# Substitutions in an antibody Fv against a helical, largely acidic surface

The antibody Fv covered a helical surface of its target, an ABC transporter Uup C-terminal domain-containing protein. Lysines and arginines lay toward one end of this surface, while aspartates and glutamates dominated the rest. All structures and judgments about binding here came from prediction, and none was measured.

Target sequence: MNKDRRKMIQDIRDQLIDLQTEIEDIKDEEQEAYDNLPESLQDGEKGEKMTDAVDNLDSAYSSLEDAIGYLDEAIQ

Starting Fv: VH: QVQLQESGPGLVAPSQSLSITCTVSGFSLTSYAVNWVRQPPGKGLEWLGMILQLGSTKYNSALKSRLSISKDNSKSQVFLKMNSLHTDDTARYYCARIQHSSLDYWGQGTTVTVSS VL: DIVLTQSPASLSASVGETVTITCRASGNAGDYLAWYQQKQGKSPQLLVYYADNLEDGVPSRFSGSGSGTQYSLKINSLQPDDFGSYYCQHYDKYVTFGGGTKLEIK

In silico complex, binder last:
Amino acid sequence: MNKDRRKMIQDIRDQLIDLQTEIEDIKDEEQEAYDNLPESLQDGEKGEKMTDAVDNLDSAYSSLEDAIGYLDEAIQ
Amino acid sequence: QVQLQESGPGLVAPSQSLSITCTVSGFSLTSYAVNWVRQPPGKGLEWLGMILQLGSTKYNSALKSRLSISKDNSKSQVFLKMNSLHTDDTARYYCARIQHSSLDYWGQGTTVTVSS
Amino acid sequence: DIVLTQSPASLSASVGETVTITCRASGNAGDYLAWYQQKQGKSPQLLVYYADNLEDGVPSRFSGSGSGTQYSLKINSLQPDDFGSYYCQHYDKYVTFGGGTKLEIK
């Protein structure tokens, strides 16, 4: 890995970390909105869609963590 | 041509709130995150927090309960608010742009004195 | 959070000497380590980013090195304009600064 490609990978990794934080905040906002629903809505179609969204955002967060780890390994 | 400039109140009484504005030029707040850093007289640098391109914020965990960072992209302004001031909050306050995991451009800073 | 420990805390040196300032990280910093110079009464200025990349406009007598938990800033052939304070900084998800090193001309 030459110095220029190493620097490009480090720059990409930094952007992914920032985007990962923004995804986590969206997940937390959706979770808070779900928590503020009445129980009857939490148990209905709206609540199911909200918990599905939170689960998928959590998975996206985890996939970004893995990608960041692979980039760190690539520049070692 | 990248510039950042802080504007703050100068002198503030304890228990009051601090508001500082960072005005930026030469770059877009949608393209770069901006950080707040302070330096008490004769002491080192202390990171306060940052606001990211899409508006997410991160804070120094020791100060998080007292801090709020926001921005207005159309006005090219970033805002720092700190509540419940103590005399220990006397410092020079800087805003700085982040790139390459580092703060490549800094404002000149604004001095805030917390005194009764 | 990673804690950065700089050494020495202060140092006196003569014009023309070579000095090295160190920064130890409490965990692997992954080469996400920057160095800043701050002259008396001025804002900090970036010298080095990603451990060993020299910022544009910084004299080549400054260099960064290190990996993992140990990093260094080297200043060859000290000039009168080089005295001031030096800080290391790490960013992964949060920003952390070292305690600083004050460089005085003997």
């Amino acid at each position: 890995m030459n110095k220029d490609r190493r620097k490009m990978i480090q720059d990409i990794r930094d952007q992914l970390i920032d985007l990962q934080t923004e995804i986590e905040d969206i997940k937390d906002e959706e979770q808070e909105a779900y928590d503020n629903l009445p129980e009857s809505l939490q148990d209905g179609e709206k609540g199911e869609k909200m918990t599905d969204a939170v689960d998928n955002l959590d998975s996206a967060y985890s996939s970004l963590e893995d990608a960041i780890g692979y980039l760190d390994e690539a520049i070692q | 041509q990248v510039q950042l400039q802080e504007s703050g109140p100068g002198l503030v009484a304890p228990s009051q709130s601090l508001s500082i504005t960072c005005t930026v030029s030469g770059f877009s707040l949608t393209s770069y995150a901006v950080n707040w850093v302070r330096q008490p007289p004769g002491k080192g640098l202390e990171w306060l927090g940052m606001i990211l391109q899409l508006g997410s914020t991160k804070y120094n965990s020791a100060l998080k309960s007292r801090l709020s960072i926001s921005k207005d992209n159309s006005k090219s302004q970033v805002f720092l608010k700190m509540n419940s001031l103590h005399t220990d909050d006397t410092a020079r306050y800087y805003c700085a742009r982040i790139q390459h995991s580092s703060l490549d451009y800094w404002g000149q800073g604004t001095t805030v004195t917390v005194s009764s | 959070d990673i804690v950065l420990t700089q050494s020495p805390a202060s140092l006196s040196a003569s014009v023309g000497e070579t000095v090295t300032i160190t920064c130890r990280a409490s965990g692997n910093a992954g080469d996400y380590l920057a160095w800043y110079q701050q002259k008396q009464g001025k804002s900090p200025q970036l010298l080095v980013y990603y451990a060993d990349n020299l910022e544009d406009g910084v004299p080549s007598r400054f260099s960064g090195s290190g990996s993992g938990t140990q990093y260094s800033l080297k200043i060859n052939s000290l000039q009168p304009d080089d005295f001031g304070s030096y800080y290391c900084q790490h960013y992964d998800k949060y920003v952390t600064f070292g305690g600083g090193t004050k460089l005085e001309i003997k």

Residues are numbered sequentially along each chain, not by an antibody scheme. At the start, VH CDR-H2 lay against target D18, T21, E22 and D25, and CDR-H3 reached target D14. VL met the basic end at target R6, K7 and R13, along with Q10, several acidic residues and Y61. Each variant carried one substitution and was compared with the template, meaning the best design up to that point.

## 1. VH S56N

VH S56N was disfavored by the calculation. The serine, in CDR-H2, had rested against target E22 and D25 and hydrogen-bonded to D25. With asparagine, the Fv could not be placed reliably, so its contacts were unknown. The larger side chain may have been hard to fit so close to the helix.

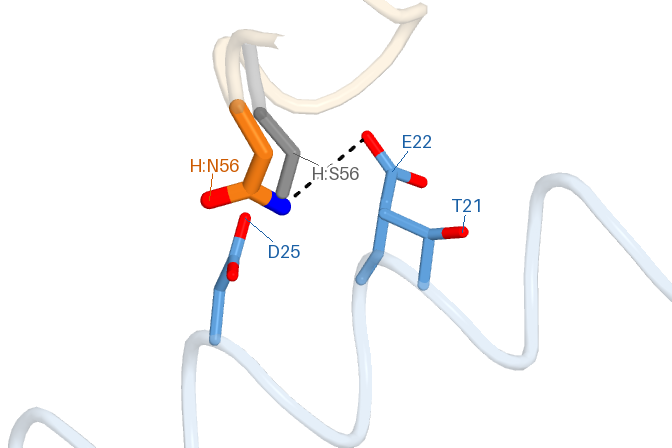
VH S56N near target T21, E22 and D25, with the old side chain in gray, the new one in orange and target residues in blue. The close-ups each come from a single predicted structure, whose polar contacts are dashed; the text goes by what most predictions agree on, which may be fewer bonds.

## 2. VL Y50N

Computed binding went down sharply with VL Y50N. This CDR-L2 tyrosine had lain against target K7 and Q10 while hydrogen-bonding to D11 and D14. The variant gave no dependable complex. Asparagine can form hydrogen bonds, but it probably lacked the reach and broad surface needed to span these residues.

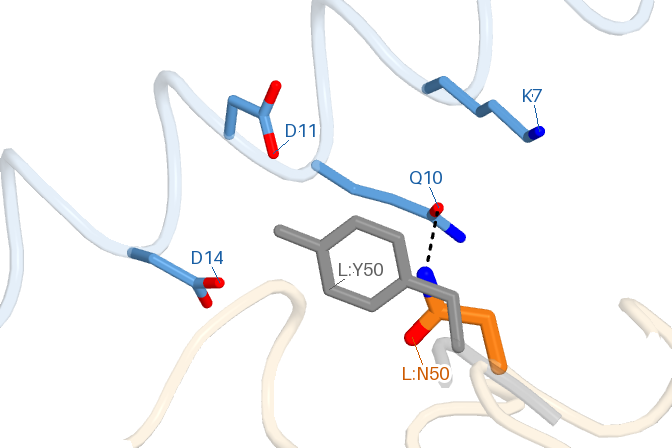
VL Y50N with target K7, Q10, D11 and D14.

## 3. VH S56G

VH S56G left computed binding about level, and the template kept its serine. Glycine gave up the packing against target E22 and D25 and the side-chain hydrogen bond to D25. Its backbone bonded to target E22 instead, and the backbone of VH T57 bonded to target D25. These main-chain contacts may have offset the loss.

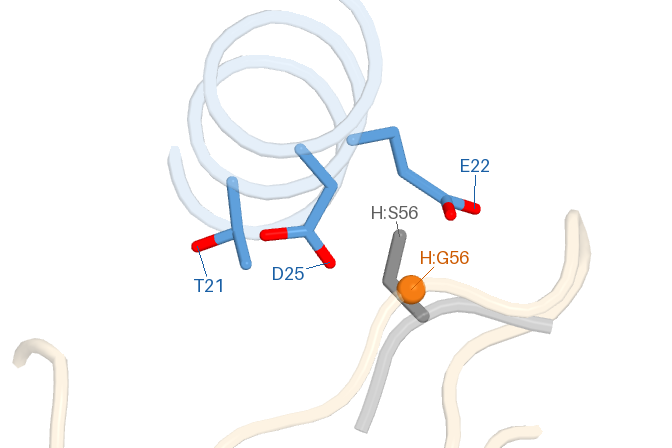
VH S56G beside target T21, E22 and D25.

## 4. VH L54I

With VH L54I, the Fv was less likely to bind, by the model. The CDR-H2 leucine had engaged target E22 through both packing and a backbone hydrogen bond. Isoleucine is equally large but branches nearer the backbone, which may have suited the loop poorly. No reliable arrangement emerged against which to check that idea.

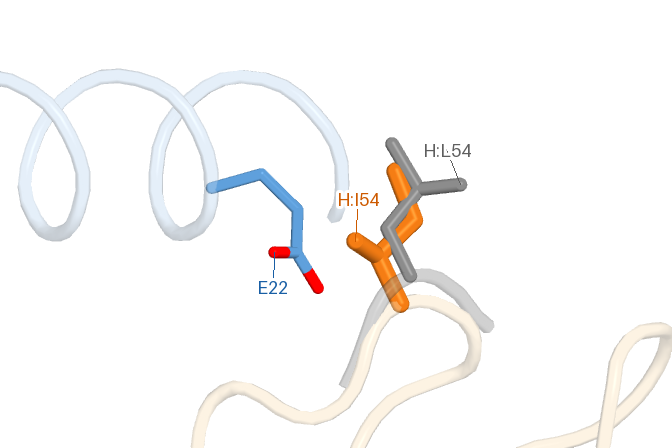
VH L54I next to target E22.

## 5. VH K58L

The calculation was essentially indifferent to VH K58L, which was not adopted. The CDR-H2 lysine had touched target T21 and hydrogen-bonded to it. Leucine preserved only the packing, while VL K93 gained a salt bridge to target E24. The lost hydrogen bond seemed either minor or balanced by that gain.

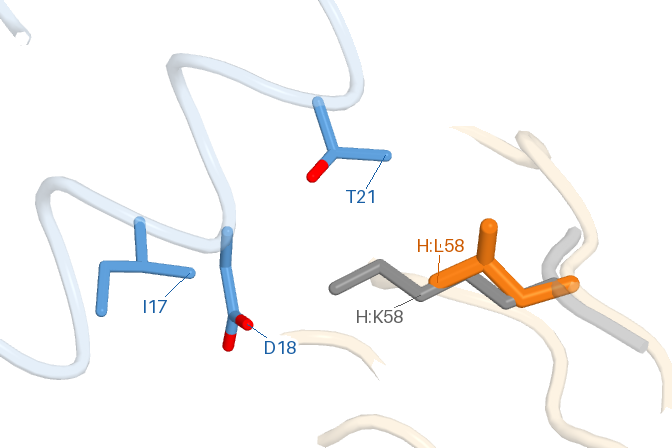
VH K58L with target I17, D18 and T21.

## 6. VH S56A

The modelled interface improved with VH S56A, and this variant became the template. Alanine lost the serine's hydrogen bond to target D25, but it packed against T21 as well as E22 and D25, and its backbone bonded to E22. Given that glycine was neutral and asparagine unfavorable, the position appeared to reward the close fit of a small nonpolar group.

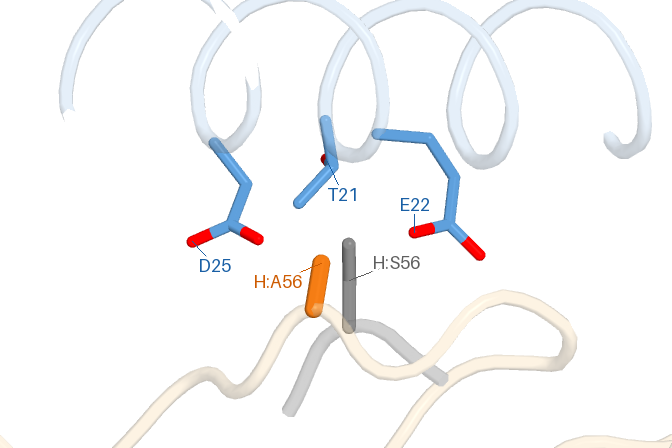
VH S56A alongside target T21, E22 and D25.

## 7. VL Y49M

VL Y49M lowered computed binding relative to the new template. This framework tyrosine had leaned on target K7, which methionine only grazed. Elsewhere, VH H100 gained a hydrogen bond to target D11, and VL K93 lost one to target Y61. A flat aromatic ring plausibly supported the long lysine side chain better than a flexible thioether could.

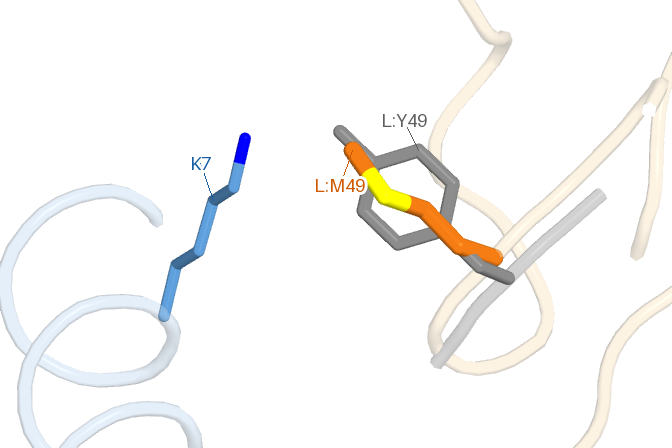
VL Y49M beside target K7.

## 8. VL Y91H

VL Y91H made little difference to the calculated outcome and was not carried forward. The CDR-L3 tyrosine had hydrogen-bonded to target D18, whereas histidine found no lasting partner on the target. The VH K58 hydrogen bond to target T21 and the VL D92 salt bridge to target R13 also disappeared. In apparent compensation, VH H100 bonded to target D11, and VL K93 gained packing against target I17 and a hydrogen bond to target Q20.

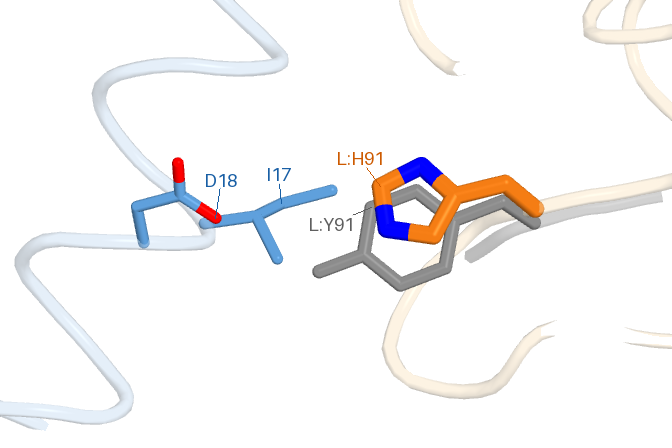
VL Y91H near target I17 and D18.

## 9. VH L52S

The calculation strongly disfavored VH L52S. Leucine at this CDR-H2 position had sat across target D18, T21 and E22, on neighboring turns of the helix. With serine, the prediction did not settle on a binding mode. Even charged residues offer carbon atoms for packing, and a small polar side chain probably could not cover them.

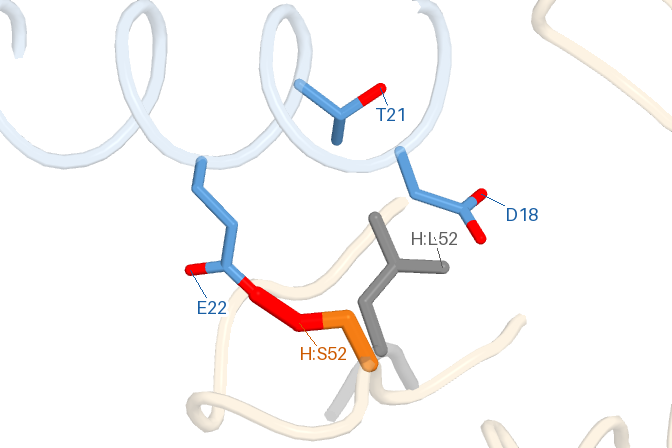
VH L52S with target D18, T21 and E22.

## 10. VH L52E

VH L52E made the Fv much less likely to bind, by the model. No trustworthy complex showed what replaced the leucine's contacts with target D18, T21 and E22. Glutamate offered more bulk than serine but would have brought a negative charge near two target carboxylates. Together, the two variants suggested a need for nonpolar bulk.

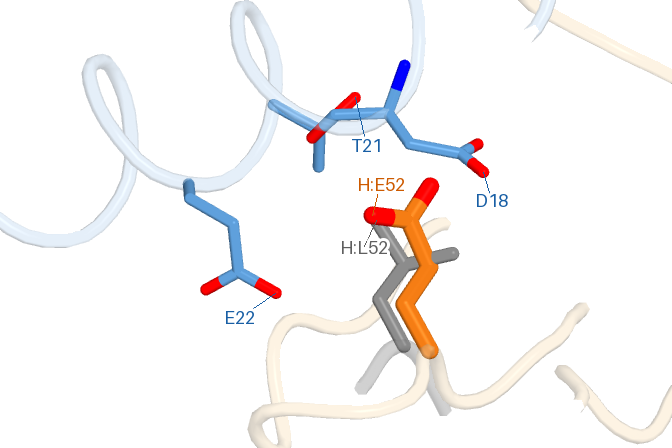
VH L52E near target D18, T21 and E22.

## 11. VL Y49Q

Computed binding fell steeply with VL Y49Q. The substitution removed the ring that had supported target K7, and the position of the Fv became uncertain. Glutamine resembles methionine in length yet fared worse, suggesting that polarity added to the cost of losing the ring.

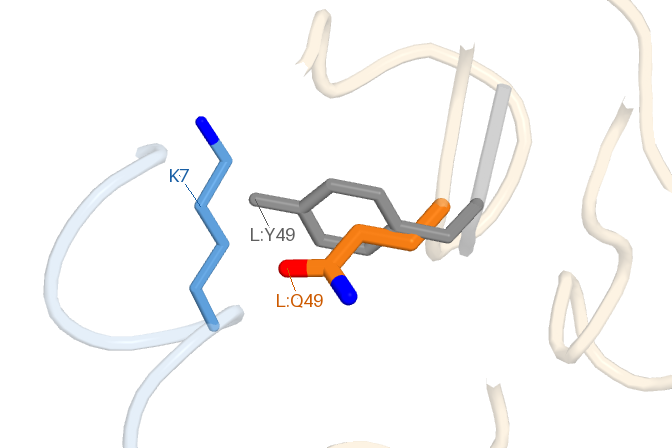
VL Y49Q next to target K7.

## 12. VL Y50W

VL Y50W was heavily disfavored by the calculation. In the template, the tyrosine packed against target K7, Q10 and D11 and hydrogen-bonded to D11 and D14. The tryptophan variant yielded no credible placement. Aromatic character alone was evidently insufficient, and the similar result with asparagine pointed to a need for tyrosine's particular shape, its hydroxyl, or both.

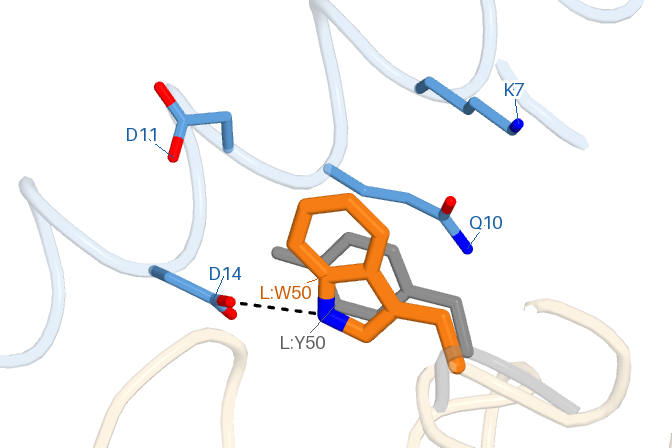
VL Y50W alongside target K7, Q10, D11 and D14.

## 13. VL D31G

Computed binding went up with VL D31G, which joined VH S56A in the template. The CDR-L1 aspartate had formed a salt bridge with target R6, while glycine merely brushed target Q10. The contacts did not explain the gain. Greater backbone freedom was one possible cause, and the removal of a negative charge near a mostly acidic protein was another.

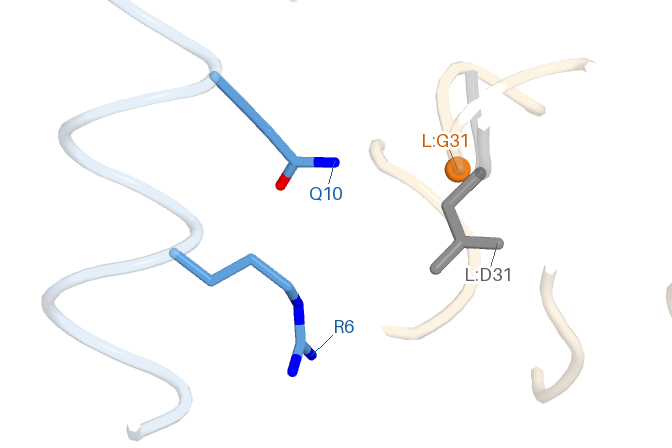
VL D31G with target R6 and Q10.

## 14. VL Y32K

The modelled interface deteriorated markedly with VL Y32K. The CDR-L1 tyrosine had rested on target Q10 and R13. Lysine formed a salt bridge with target D14 but also placed its positive charge close to target R13. In addition, VL K93 lost its hydrogen bond to target Y61 and its salt bridge to target E65. The repulsion and these losses probably outweighed the new ion pair.

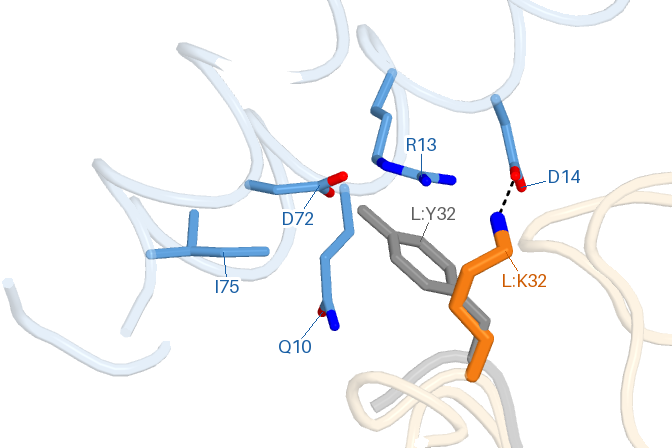
VL Y32K among target Q10, R13, D14, D72 and I75.

## 15. VL Y91K

VL Y91K was favored by the calculation and was added to the template. The tyrosine's hydrogen bond to target D18 gave way to salt bridges with both D14 and D18, about one helical turn apart. Lysine's length and charge seemed well matched to this acidic pair, which the shorter, mostly neutral histidine had not engaged.

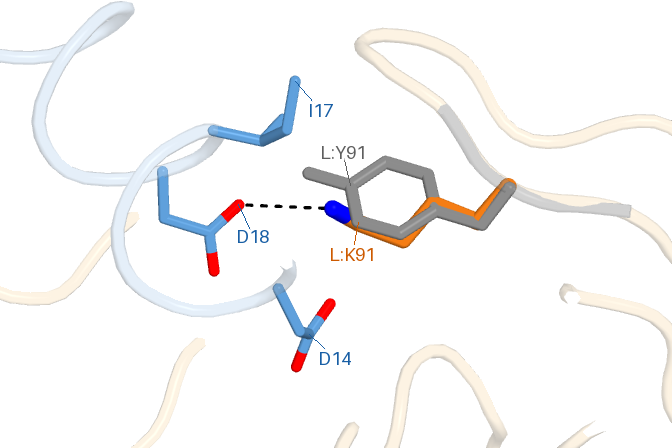
VL Y91K beside target D14, I17 and D18.

## 16. VH L54I

Tried on the updated template, VH L54I again reduced computed binding. This time the complex could be interpreted. Isoleucine kept the leucine's packing and backbone hydrogen bond with target E22, and VH G55 added a backbone bond to the same residue. The contacts therefore gave no reason for the decline, although the preference for leucine held in both backgrounds.

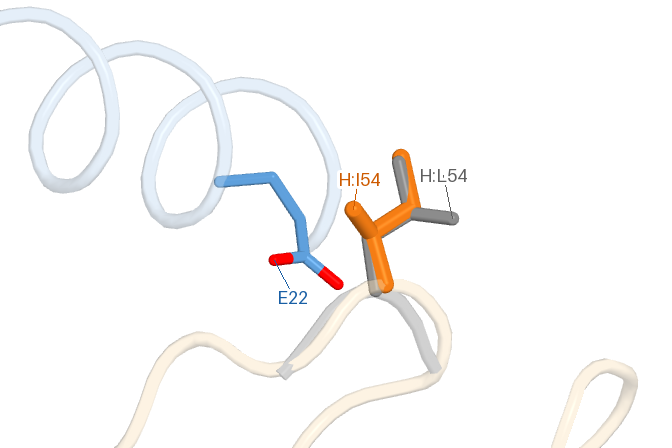
VH L54I with target E22.

## 17. VL Y32S

With VL Y32S, the Fv was about as likely to bind, by the model, and the template retained tyrosine. Serine lost the ring's packing against target Q10 and R13 and made only glancing contact with Q10. The ring thus appeared dispensable in this template, suggesting that the earlier penalty at this position arose mainly from introducing lysine.

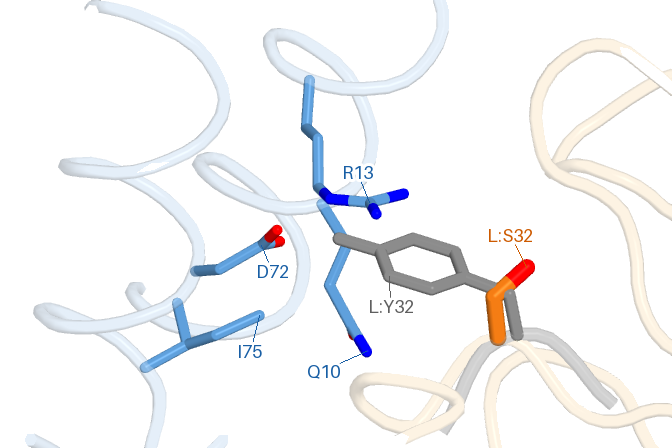
VL Y32S near target Q10, R13, D72 and I75.

## 18. VL Y49D

VL Y49D caused a large deterioration in the modelled interface. Although opposite in charge to target K7, aspartate made no persistent contact in place of the tyrosine's packing there. VL Y50 gained a hydrogen bond to target D14 but lost one to the backbone of target Q10. The VL D52 backbone bond to target K3 and the VL K91 salt bridge to target D14 were also lost. The ring may have helped to seat the surrounding part of VL.

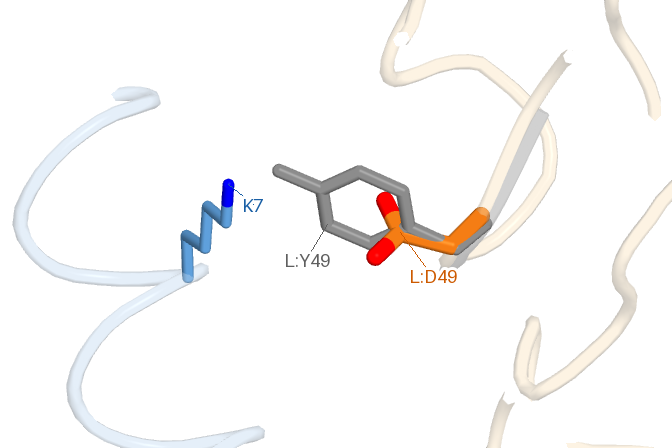
VL Y49D alongside target K7.

## The resulting design

The best design combined VH S56A, VL D31G and VL Y91K, and the calculation favored it over the starting Fv by a wide margin.

Final Fv: VH: QVQLQESGPGLVAPSQSLSITCTVSGFSLTSYAVNWVRQPPGKGLEWLGMILQLGATKYNSALKSRLSISKDNSKSQVFLKMNSLHTDDTARYYCARIQHSSLDYWGQGTTVTVSS VL: DIVLTQSPASLSASVGETVTITCRASGNAGGYLAWYQQKQGKSPQLLVYYADNLEDGVPSRFSGSGSGTQYSLKINSLQPDDFGSYYCQHKDKYVTFGGGTKLEIK

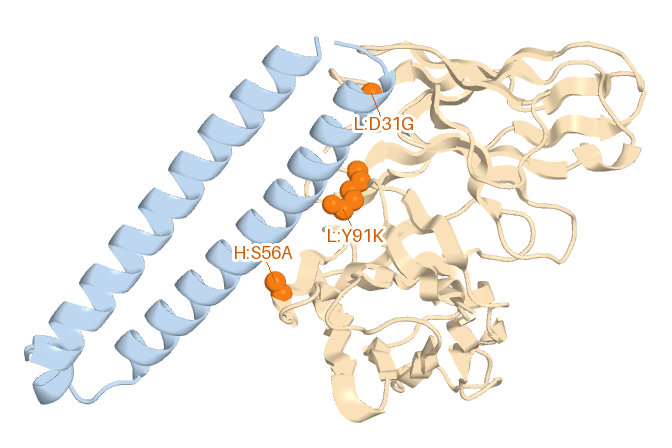
The whole final complex, with the target in pale blue, the Fv in pale orange and side chains that differ from the start as orange spheres.

## What the predictions favored on this surface

Along target D18 to D25, the predictions favored closely fitted nonpolar side chains despite the acidic surroundings. These were leucine at VH 52, leucine rather than isoleucine at VH 54, and alanine at VH 56. The backbones of VH Q53, L54 and A56 supplied hydrogen bonds to target E22.

In the middle of the site, the preference was for a long, positively charged side chain at VL 91, bridging target D14 and D18. VH H100 and S101 hydrogen-bonded to target D11 and D14, respectively, and VL K93 reached target I17, Q20, Y61 and E65, although these three Fv positions were never varied.

Toward the basic end, the predictions favored tyrosines at VL 49 and VL 50, both against target K7 and the latter also engaging target Q10 and D11. Glycine was preferred to a salt-bridging aspartate at VL 31. Serine at VL 32 was tolerated, as was leucine at VH 58 farther along the site.

The changes to avoid, by the model, were polar or acidic residues at VH 52, asparagine at VH 56, any of the tested replacements for VL Y49 or Y50, and lysine at VL 32. Added positive charge was favored where it met the target's D14 and D18 pair, but strongly disfavored where it also approached target R13.